The target is an EF-hand domain-containing protein from Didymodactylos carnosus.

Target sequence: MGVSGEVSQSEMLEINRSFREFDQDKNGYITRDEVKECLKKANVRALDAIVDHTLKEMDHSGDGRVSYAEYLKFMTAVYLGEHSDLKRQ

Starting nanobody, numbered sequentially along the chain: EVQLAESGGGLVEPGGSLRLSCAASGRTSGILFLGWGRQAPGKQRELVATIFRRGVSFYVDSVKGRFTISRDNAKNTVYLQMNSLKPEDTAVYYCNAVSFSGASVFADSWGQGTQVTVSS

Predicted structure:
């Protein structure tokens, strides 16, 4: 049961795909090292503190890693902002 | 998808100050953080200051205490106040946004750059 708000089916597929790209070890969580690697793939050489804060923004429970449920909630909010922001263009 | 436009660069004496501005436009809702990077001659571009949506900011050691990053979310504008400038701060300064991307997890965007020259 996925939902979480009003994201479209294609947005849900993107969320699921990006989670799998983060979770390279297939252990069900996004870790700090995986965040750092994904930033590096985007050519962002971020300070360690920036990597840590990026993880913290997704990690609502504060346990040092991001579960799928946390990721889904975070990314739903991101996509809903895009849906509600027609005037920000 | 994010477009960035910088202004405020120039020539200044050591010890002086400059304020850089950057307006972000386009698909701004997915921005994770905004920042400023710089590229000195012969060096790679490096992030020097970053700010997240709620105002948490980070700096490299060489500018800490001298530079302040801030943002105006209503205008999607980020600023860099540069005080106590030194010749080693001479570089092209670029506005930066890192955002979530539908095709890949993250994407970064950079502006065209504005020259800052500190010389006596």
């Amino acid at each position: 049961m996925g939902v979480s708000g009003e994201v479209s089916q294609s947005e849900m597929l993107e969320i699921n795909r990006s989670f799998r790209e983060f979770d390279q070890d297939k252990n069900g969580y996004i870790t700090r090292d995986e965040v750092k690697e994904c930033l590096k793939k985007a050519n962002v050489r971020a300070l360690d503190a920036i990597v840590d804060h990026t993880l913290k923004e997704m990690d609502h429970s504060g346990d040092g890693r991001v579960s799928y449920a946390e990721y889904l909630k975070f990314m739903t909010a991101v996509y809903l902002g895009e849906h509600s922001d027609l005037k920000r263009q | 998808e994010v477009q960035l436009a910088e202004s405020g660069g120039g020539l200044v004496e050591p010890g002086g100050s400059l304020r850089l501005s950057c307006a972000a436009s386009g698909r701004t809702s997915g921005i994770l953080f905004l920042g400023w990077g710089r590229q000195a001659p012969g060096k790679q571009r490096e992030l020097v200051a970053t700010i997240f949506r709620r105002g948490v900011s980070f700096y490299v050691d060489s500018v800490k205490g001298r530079f302040t990053i801030s943002r105006d979310n209503a205008k999607n504008t980020v600023y860099l106040q540069m005080n106590s400038l030194k010749p080693e701060d001479t570089a092209v300064y670029y506005c930066n946004a890192v955002s979530f991307s539908g095709a890949s997890v993250f994407a970064d965007s950079w502006g065209q750059g504005t020259q800052v020259t500190v010389s006596s």

All structures and outcomes here are computed, and none has been confirmed by experiment.

The first round makes A107K/D108N in the binder's CDR3, where A107 grazes target A42 and D108 rests on target V44. The variant's predicted affinity rises above that of the starting design, and both mutations are kept. N108 holds on to V44 and adds hydrogen bonds to the backbone of target A42 and N43, while K107 makes no lasting contact. An amide can donate hydrogen bonds where a carboxylate cannot, which may explain the gain, though neither mutation is tested alone.

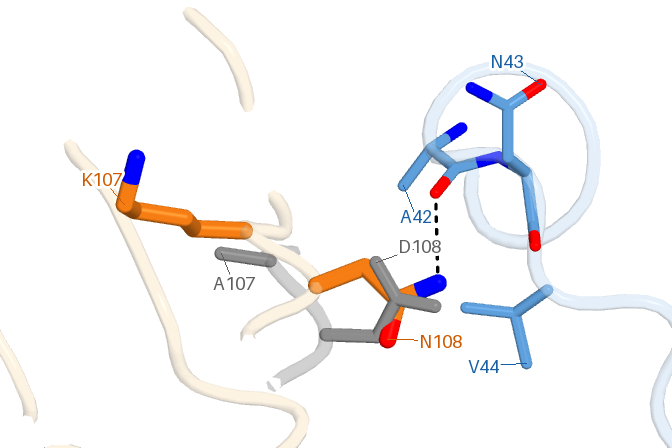
A107K/D108N beside target A42, N43 and V44, with old side chains gray, new ones orange and target residues blue. Dashes in these pictures mark polar contacts in a single prediction; the text follows the consensus of the predictions, so the two can differ.

Next, S57A changes a CDR2 serine with no stable contact to the target. Basically, it pushes predicted binding neither up nor down, and S57 stays. The alanine finds no partner either, so the position probably matters little to the interface.

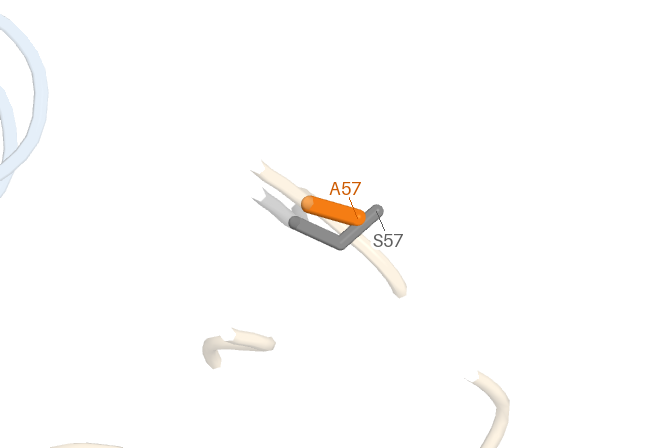
S57A, with no target residue near enough to draw.

F33E/V56L alters CDR1's F33, which lies against target I50, and CDR2's V56, which lies against target H53. Modified in this way, the binder falls in predicted affinity, and the pair is dropped. E33 only skims target V44 and I50, L56 leaves H53, and the binder shifts its pose. Putting a charge on a hydrophobic patch is a plausible cause, but V56L may share the blame.

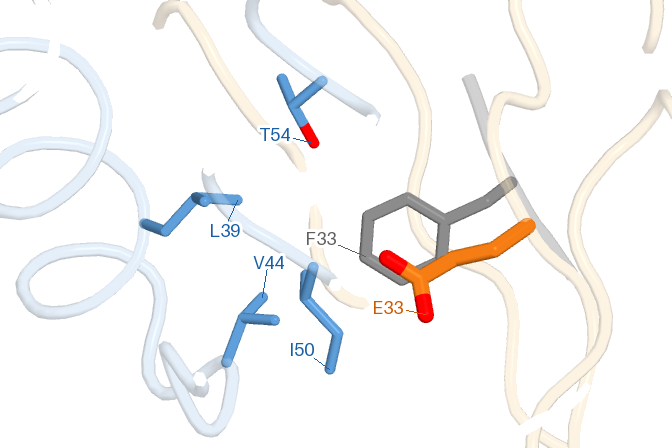
F33E with target L39, V44, I50 and T54.

V98L lengthens a CDR3 side chain that sits against target V44. What happens to modelled binding is that it goes down, so valine stays. Although larger, leucine only brushes target L39, A42 and V44, suggesting that shape counts here as well as hydrophobicity.

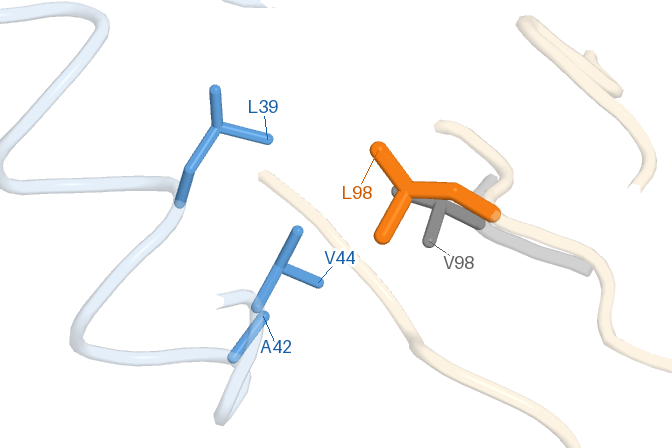
V98L with target L39, A42 and V44.

G30L gives a side chain to a CDR1 glycine that lightly touches target V78. The variant's computed affinity climbs above the best design so far, and L30 is carried forward. The leucine also touches V78 only lightly, and binder F52 loses its packing against target T54, so the contacts do not explain the gain.

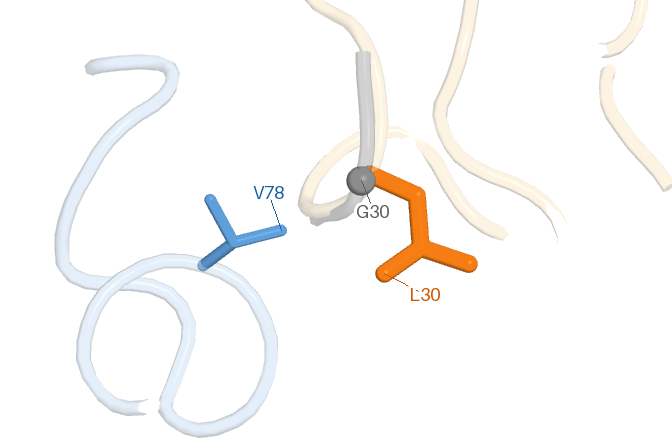
G30L beside target V78.

R54D/S101P changes CDR2's R54, which grazes target D85, and CDR3's S101, which has no regular partner. Basically, the pair pushes predicted binding downward and is discarded. D54 hydrogen-bonds to target H53 but sits near the negative charge of target E57, while P101 skims target E14 and Y79. Binder T28 also lets go of S84, L86 and K87 in the target's tail. Charge repulsion may contribute, but the two mutations cannot be separated here.

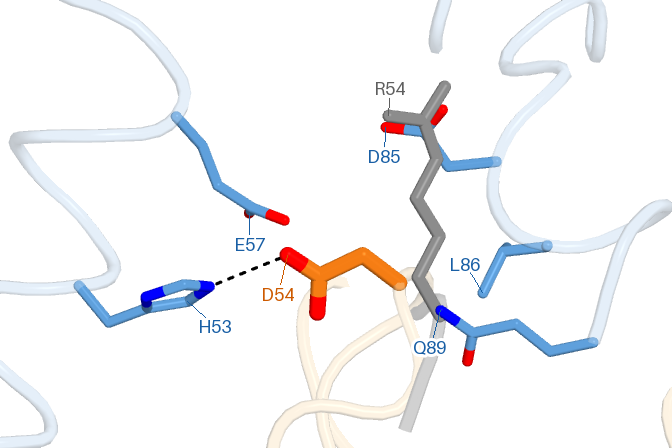
R54D with target H53, E57 and D85.

In G26S/F106Y, CDR1's G26 starts out brushing target Q89, and CDR3's F106 is nestled against target F22, C38 and L39. With these mutations, the binder's expected affinity falls, and neither is kept. Y106 retains the same partners, S26 has none, and binder T28 loses its hold on the tail. The added hydroxyl may suit this nonpolar patch poorly, or losing glycine may disturb CDR1.

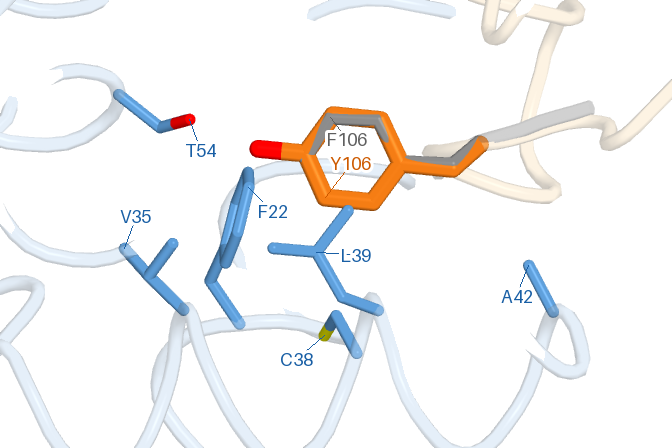
F106Y with target F22, C38, L39 and their neighbors.

G26P/V98T revisits the binder's G26, at the edge of target Q89, and V98, against target V44. What happens to predicted binding is that it goes down, and the pair is set aside. P26 has no lasting contact, and T98 only grazes target L39 and V44. Binder S29 gains contacts with target G81 and E82 as T28 leaves the tail. Either a stiffened CDR1 or a more polar residue at 98 could be responsible.

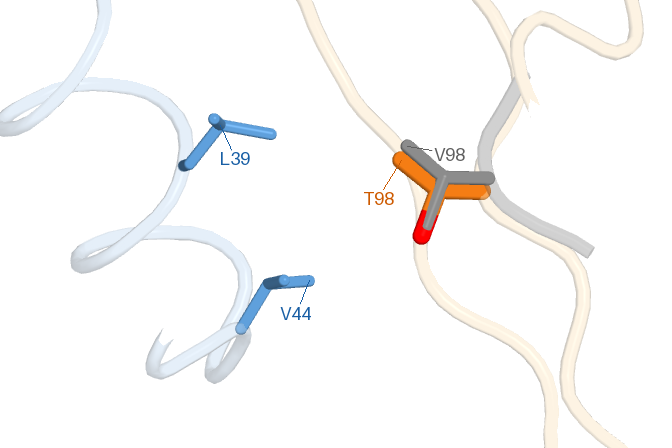
V98T with target L39 and V44.

S101P now comes alone, replacing the CDR3 serine that has no stable contact. The variant's predicted affinity sinks below the best design so far, and it is not adopted. The proline skims target E14 and Y79, and binder T28 again loses the tail. Proline restricts the backbone, perhaps unfavorably in this loop, so the earlier R54D/S101P loss need not have come from R54D.

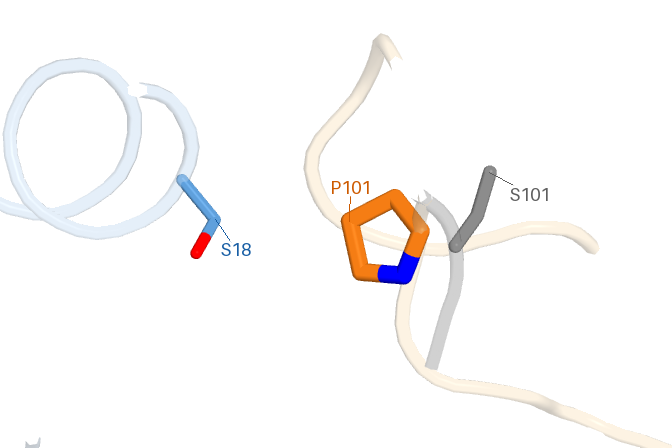
S101P beside target S18.

S101P/A103P puts prolines at two CDR3 positions, neither of which steadily touches the target. Basically, the pair pushes modelled binding upward, and both are kept. P101 now packs against target E14, and P103 grazes target R17. Elsewhere, binder L30 settles onto target V78 and Y79, while binder V98 loosens from target V44. Since S101P alone is unfavorable, the prolines may shape the loop together, although A103P is not tested by itself.

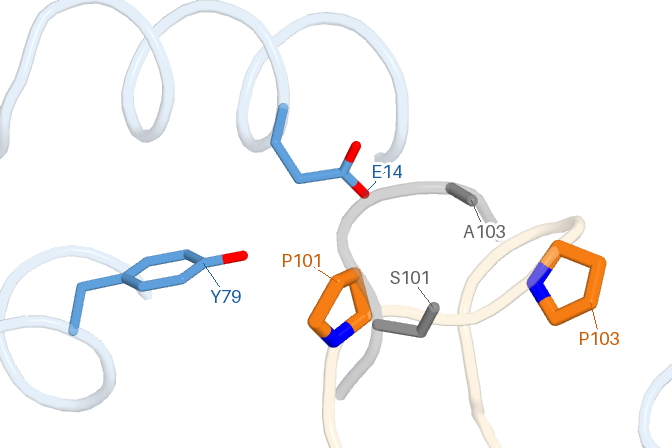
S101P/A103P with target E14 and Y79.

P101S/S104G removes the binder proline resting on target E14 and a serine that hydrogen-bonds to target E21 and, through its backbone, to target R17. So modified, the binder falls in computed affinity, and the pair is rejected. Neither new residue holds a contact. The loss could reflect those missing interactions, a more flexible CDR3, or both.

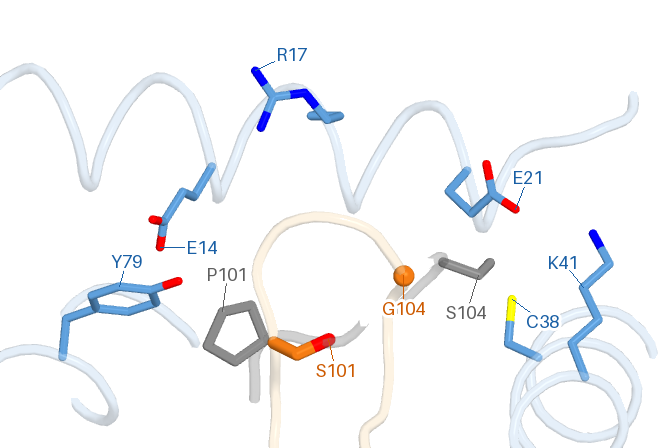
P101S/S104G with target E14, R17 and E21.

S104G alone replaces the same serine, with its bonds to target R17 and E21. What happens to predicted binding is that it stays about level, so S104 remains. Glycine keeps the backbone bond to R17 and gives up the bond to E21. That side-chain bond therefore seems dispensable, which points to the removal of P101 as the likelier problem in the previous round.

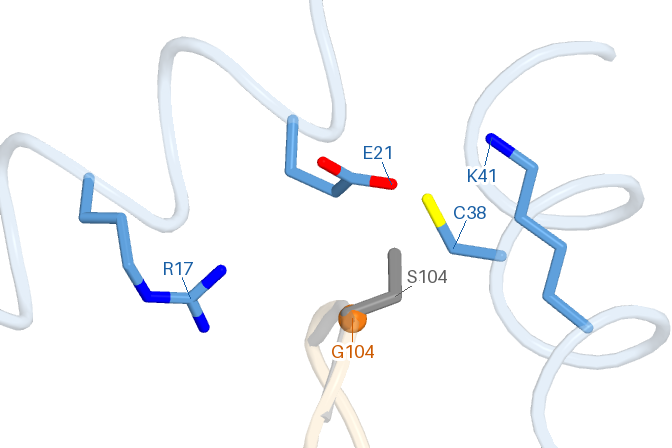
S104G with target R17, E21, C38 and K41.

G26S/V56L changes the binder's G26, which brushes target Q89, and V56, which lies on target H53. The variant's predicted affinity sinks far below the best design so far, and it is dropped. L56 still lies on H53 and S26 grazes target L86, but binder T28 and I31 lose contacts with the tail. Each mutation has appeared in another losing pair, and neither has been isolated, so the cause remains uncertain.

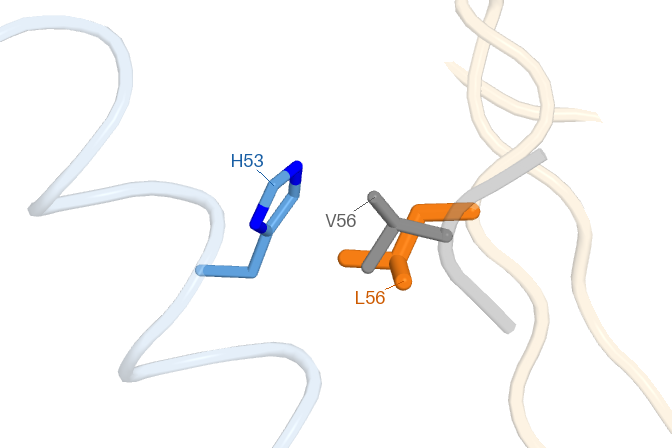
V56L beside target H53.

P103L replaces the CDR3 proline that lightly touches target R17. Basically, it pushes expected binding sharply downward, and proline stays. Leucine finds no partner, and CDR1 loses contacts with target V78, L86 and K87. So large an effect from so slight a contact suggests that P103 works by shaping the backbone.

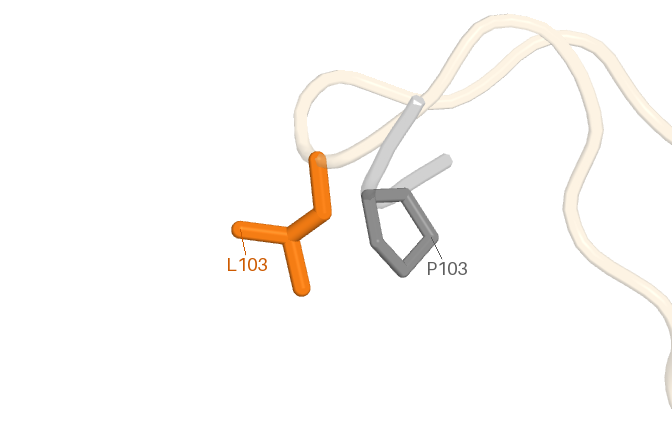
P103L, with no target residue near enough to draw.

R53Y/V105W changes CDR2's R53, which forms a salt bridge with target E57 and leans on target H83, and CDR3's V105, which fits among target S18, F22 and C38. Through these mutations the binder's predicted affinity falls steeply, and neither is kept. Y53 merely grazes target D85, while W105 trades C38 for packing and a hydrogen bond with target Y71. The lost salt bridge and the bulk of tryptophan are both plausible causes.

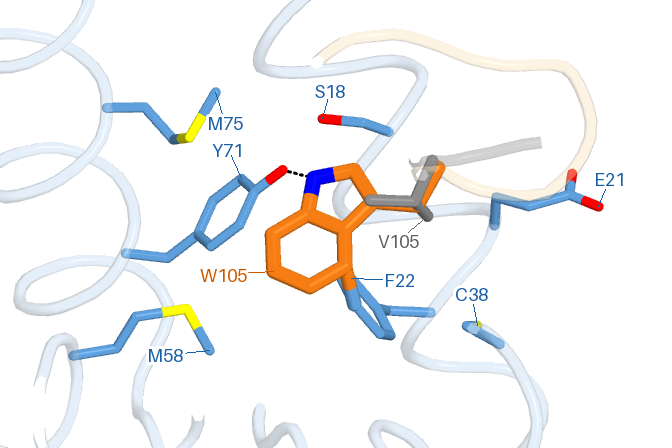
V105W with target S18, F22, C38 and Y71.

F100V/V105I shrinks the binder's F100, which covers target F74 and M75, and enlarges V105, set against target S18, F22 and C38. What happens to modelled binding is that it goes far down, and the pair is discarded. V100 reaches only M75, whereas I105 keeps valine's partners and adds target E21. Losing the aromatic contact with F74 may be costly, though crowding at 105 could matter too.

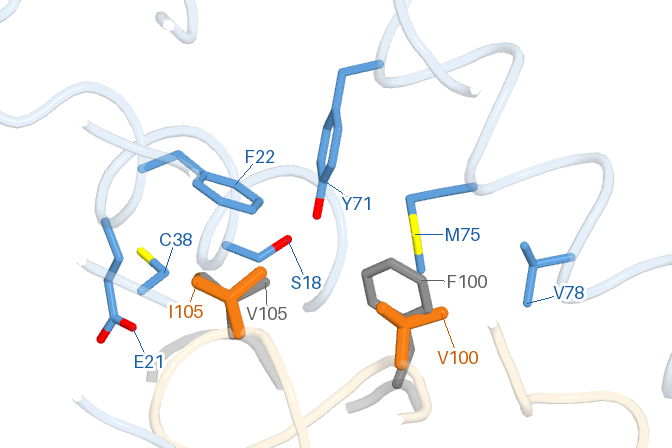
F100V/V105I with target S18, E21, F22, C38 and M75.

F52D/V98P replaces CDR2's F52, which spans target I50, H53, T54 and E57, and CDR3's V98, by now only brushing target L39 and V44. The variant's computed affinity sinks far below the best design so far, and it is rejected. P98 packs against V44, but D52 loses the ring's contacts and sits near the like-charged E57, and the pose shifts. Lost packing and repulsion are the likely reasons, although the proline may also distort CDR3.

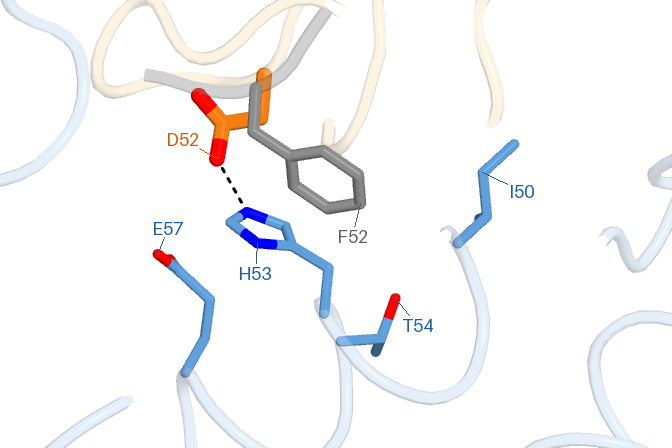
F52D with target I50, H53, T54 and E57.

V105L changes only the binder valine lodged among target S18, F22 and C38. Basically, it pushes predicted binding steeply downward, so V105 stays. Leucine lies against target E21 and F22, giving up S18 and C38, and CDR1 loses contacts too. The site appears to favor a compact side chain, which also fits the losses in the pairs containing isoleucine and tryptophan.

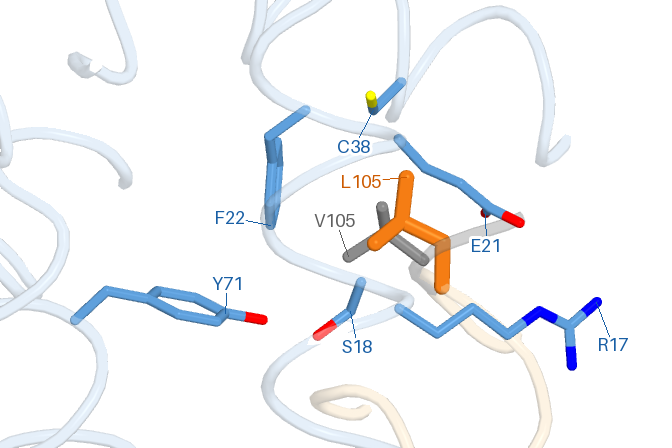
V105L with target S18, E21, F22 and C38.

The best design overall carries G30L/S101P/A103P/A107K/D108N. It is predicted to bind far better than the start, with a confidently modelled interface.

Final sequence: EVQLAESGGGLVEPGGSLRLSCAASGRTSLILFLGWGRQAPGKQRELVATIFRRGVSFYVDSVKGRFTISRDNAKNTVYLQMNSLKPEDTAVYYCNAVSFPGPSVFKNSWGQGTQVTVSS

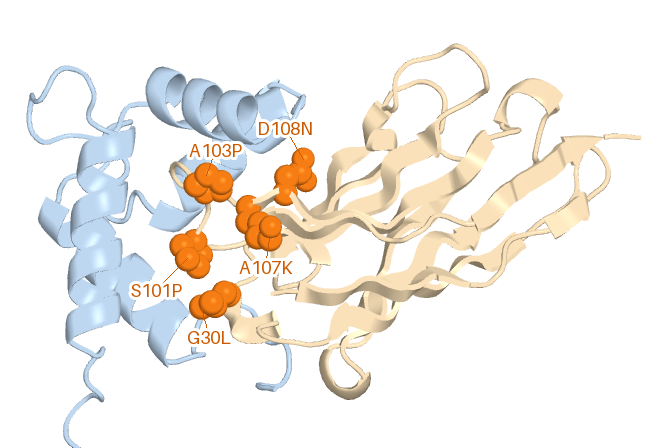
The final complex, with the target pale blue, the binder pale orange and the side chains that differ from the start as orange spheres.

For this target, the predictions favor a hydrophobic CDR3 with a well-defined shape. Binder F100 covers target F74 and M75, F106 meets target F22, C38 and L39, and a small V105 fits beside target S18, F22 and C38. Prolines at binder positions 101 and 103 are favored together, and N108, introduced with K107, offers a neutral amide to the backbone of target A42 and N43.

Outside CDR3, the favored design keeps aromatic F33, F52 and F58 around target I50, and positive R53 opposite target E57. It places hydrophobic L30 by target V78 and Y79, while T28 and I31 hold the target's tail.

The single mutations argue against leucine at binder positions 98, 103 and 105, and against P101 without P103. Less certainly, because the evidence comes from pairs, the predictions disfavor acidic residues at 33, 52 and 54, a smaller side chain at 100, a hydroxyl at 106, and the replacements tried for G26, R53 and V56.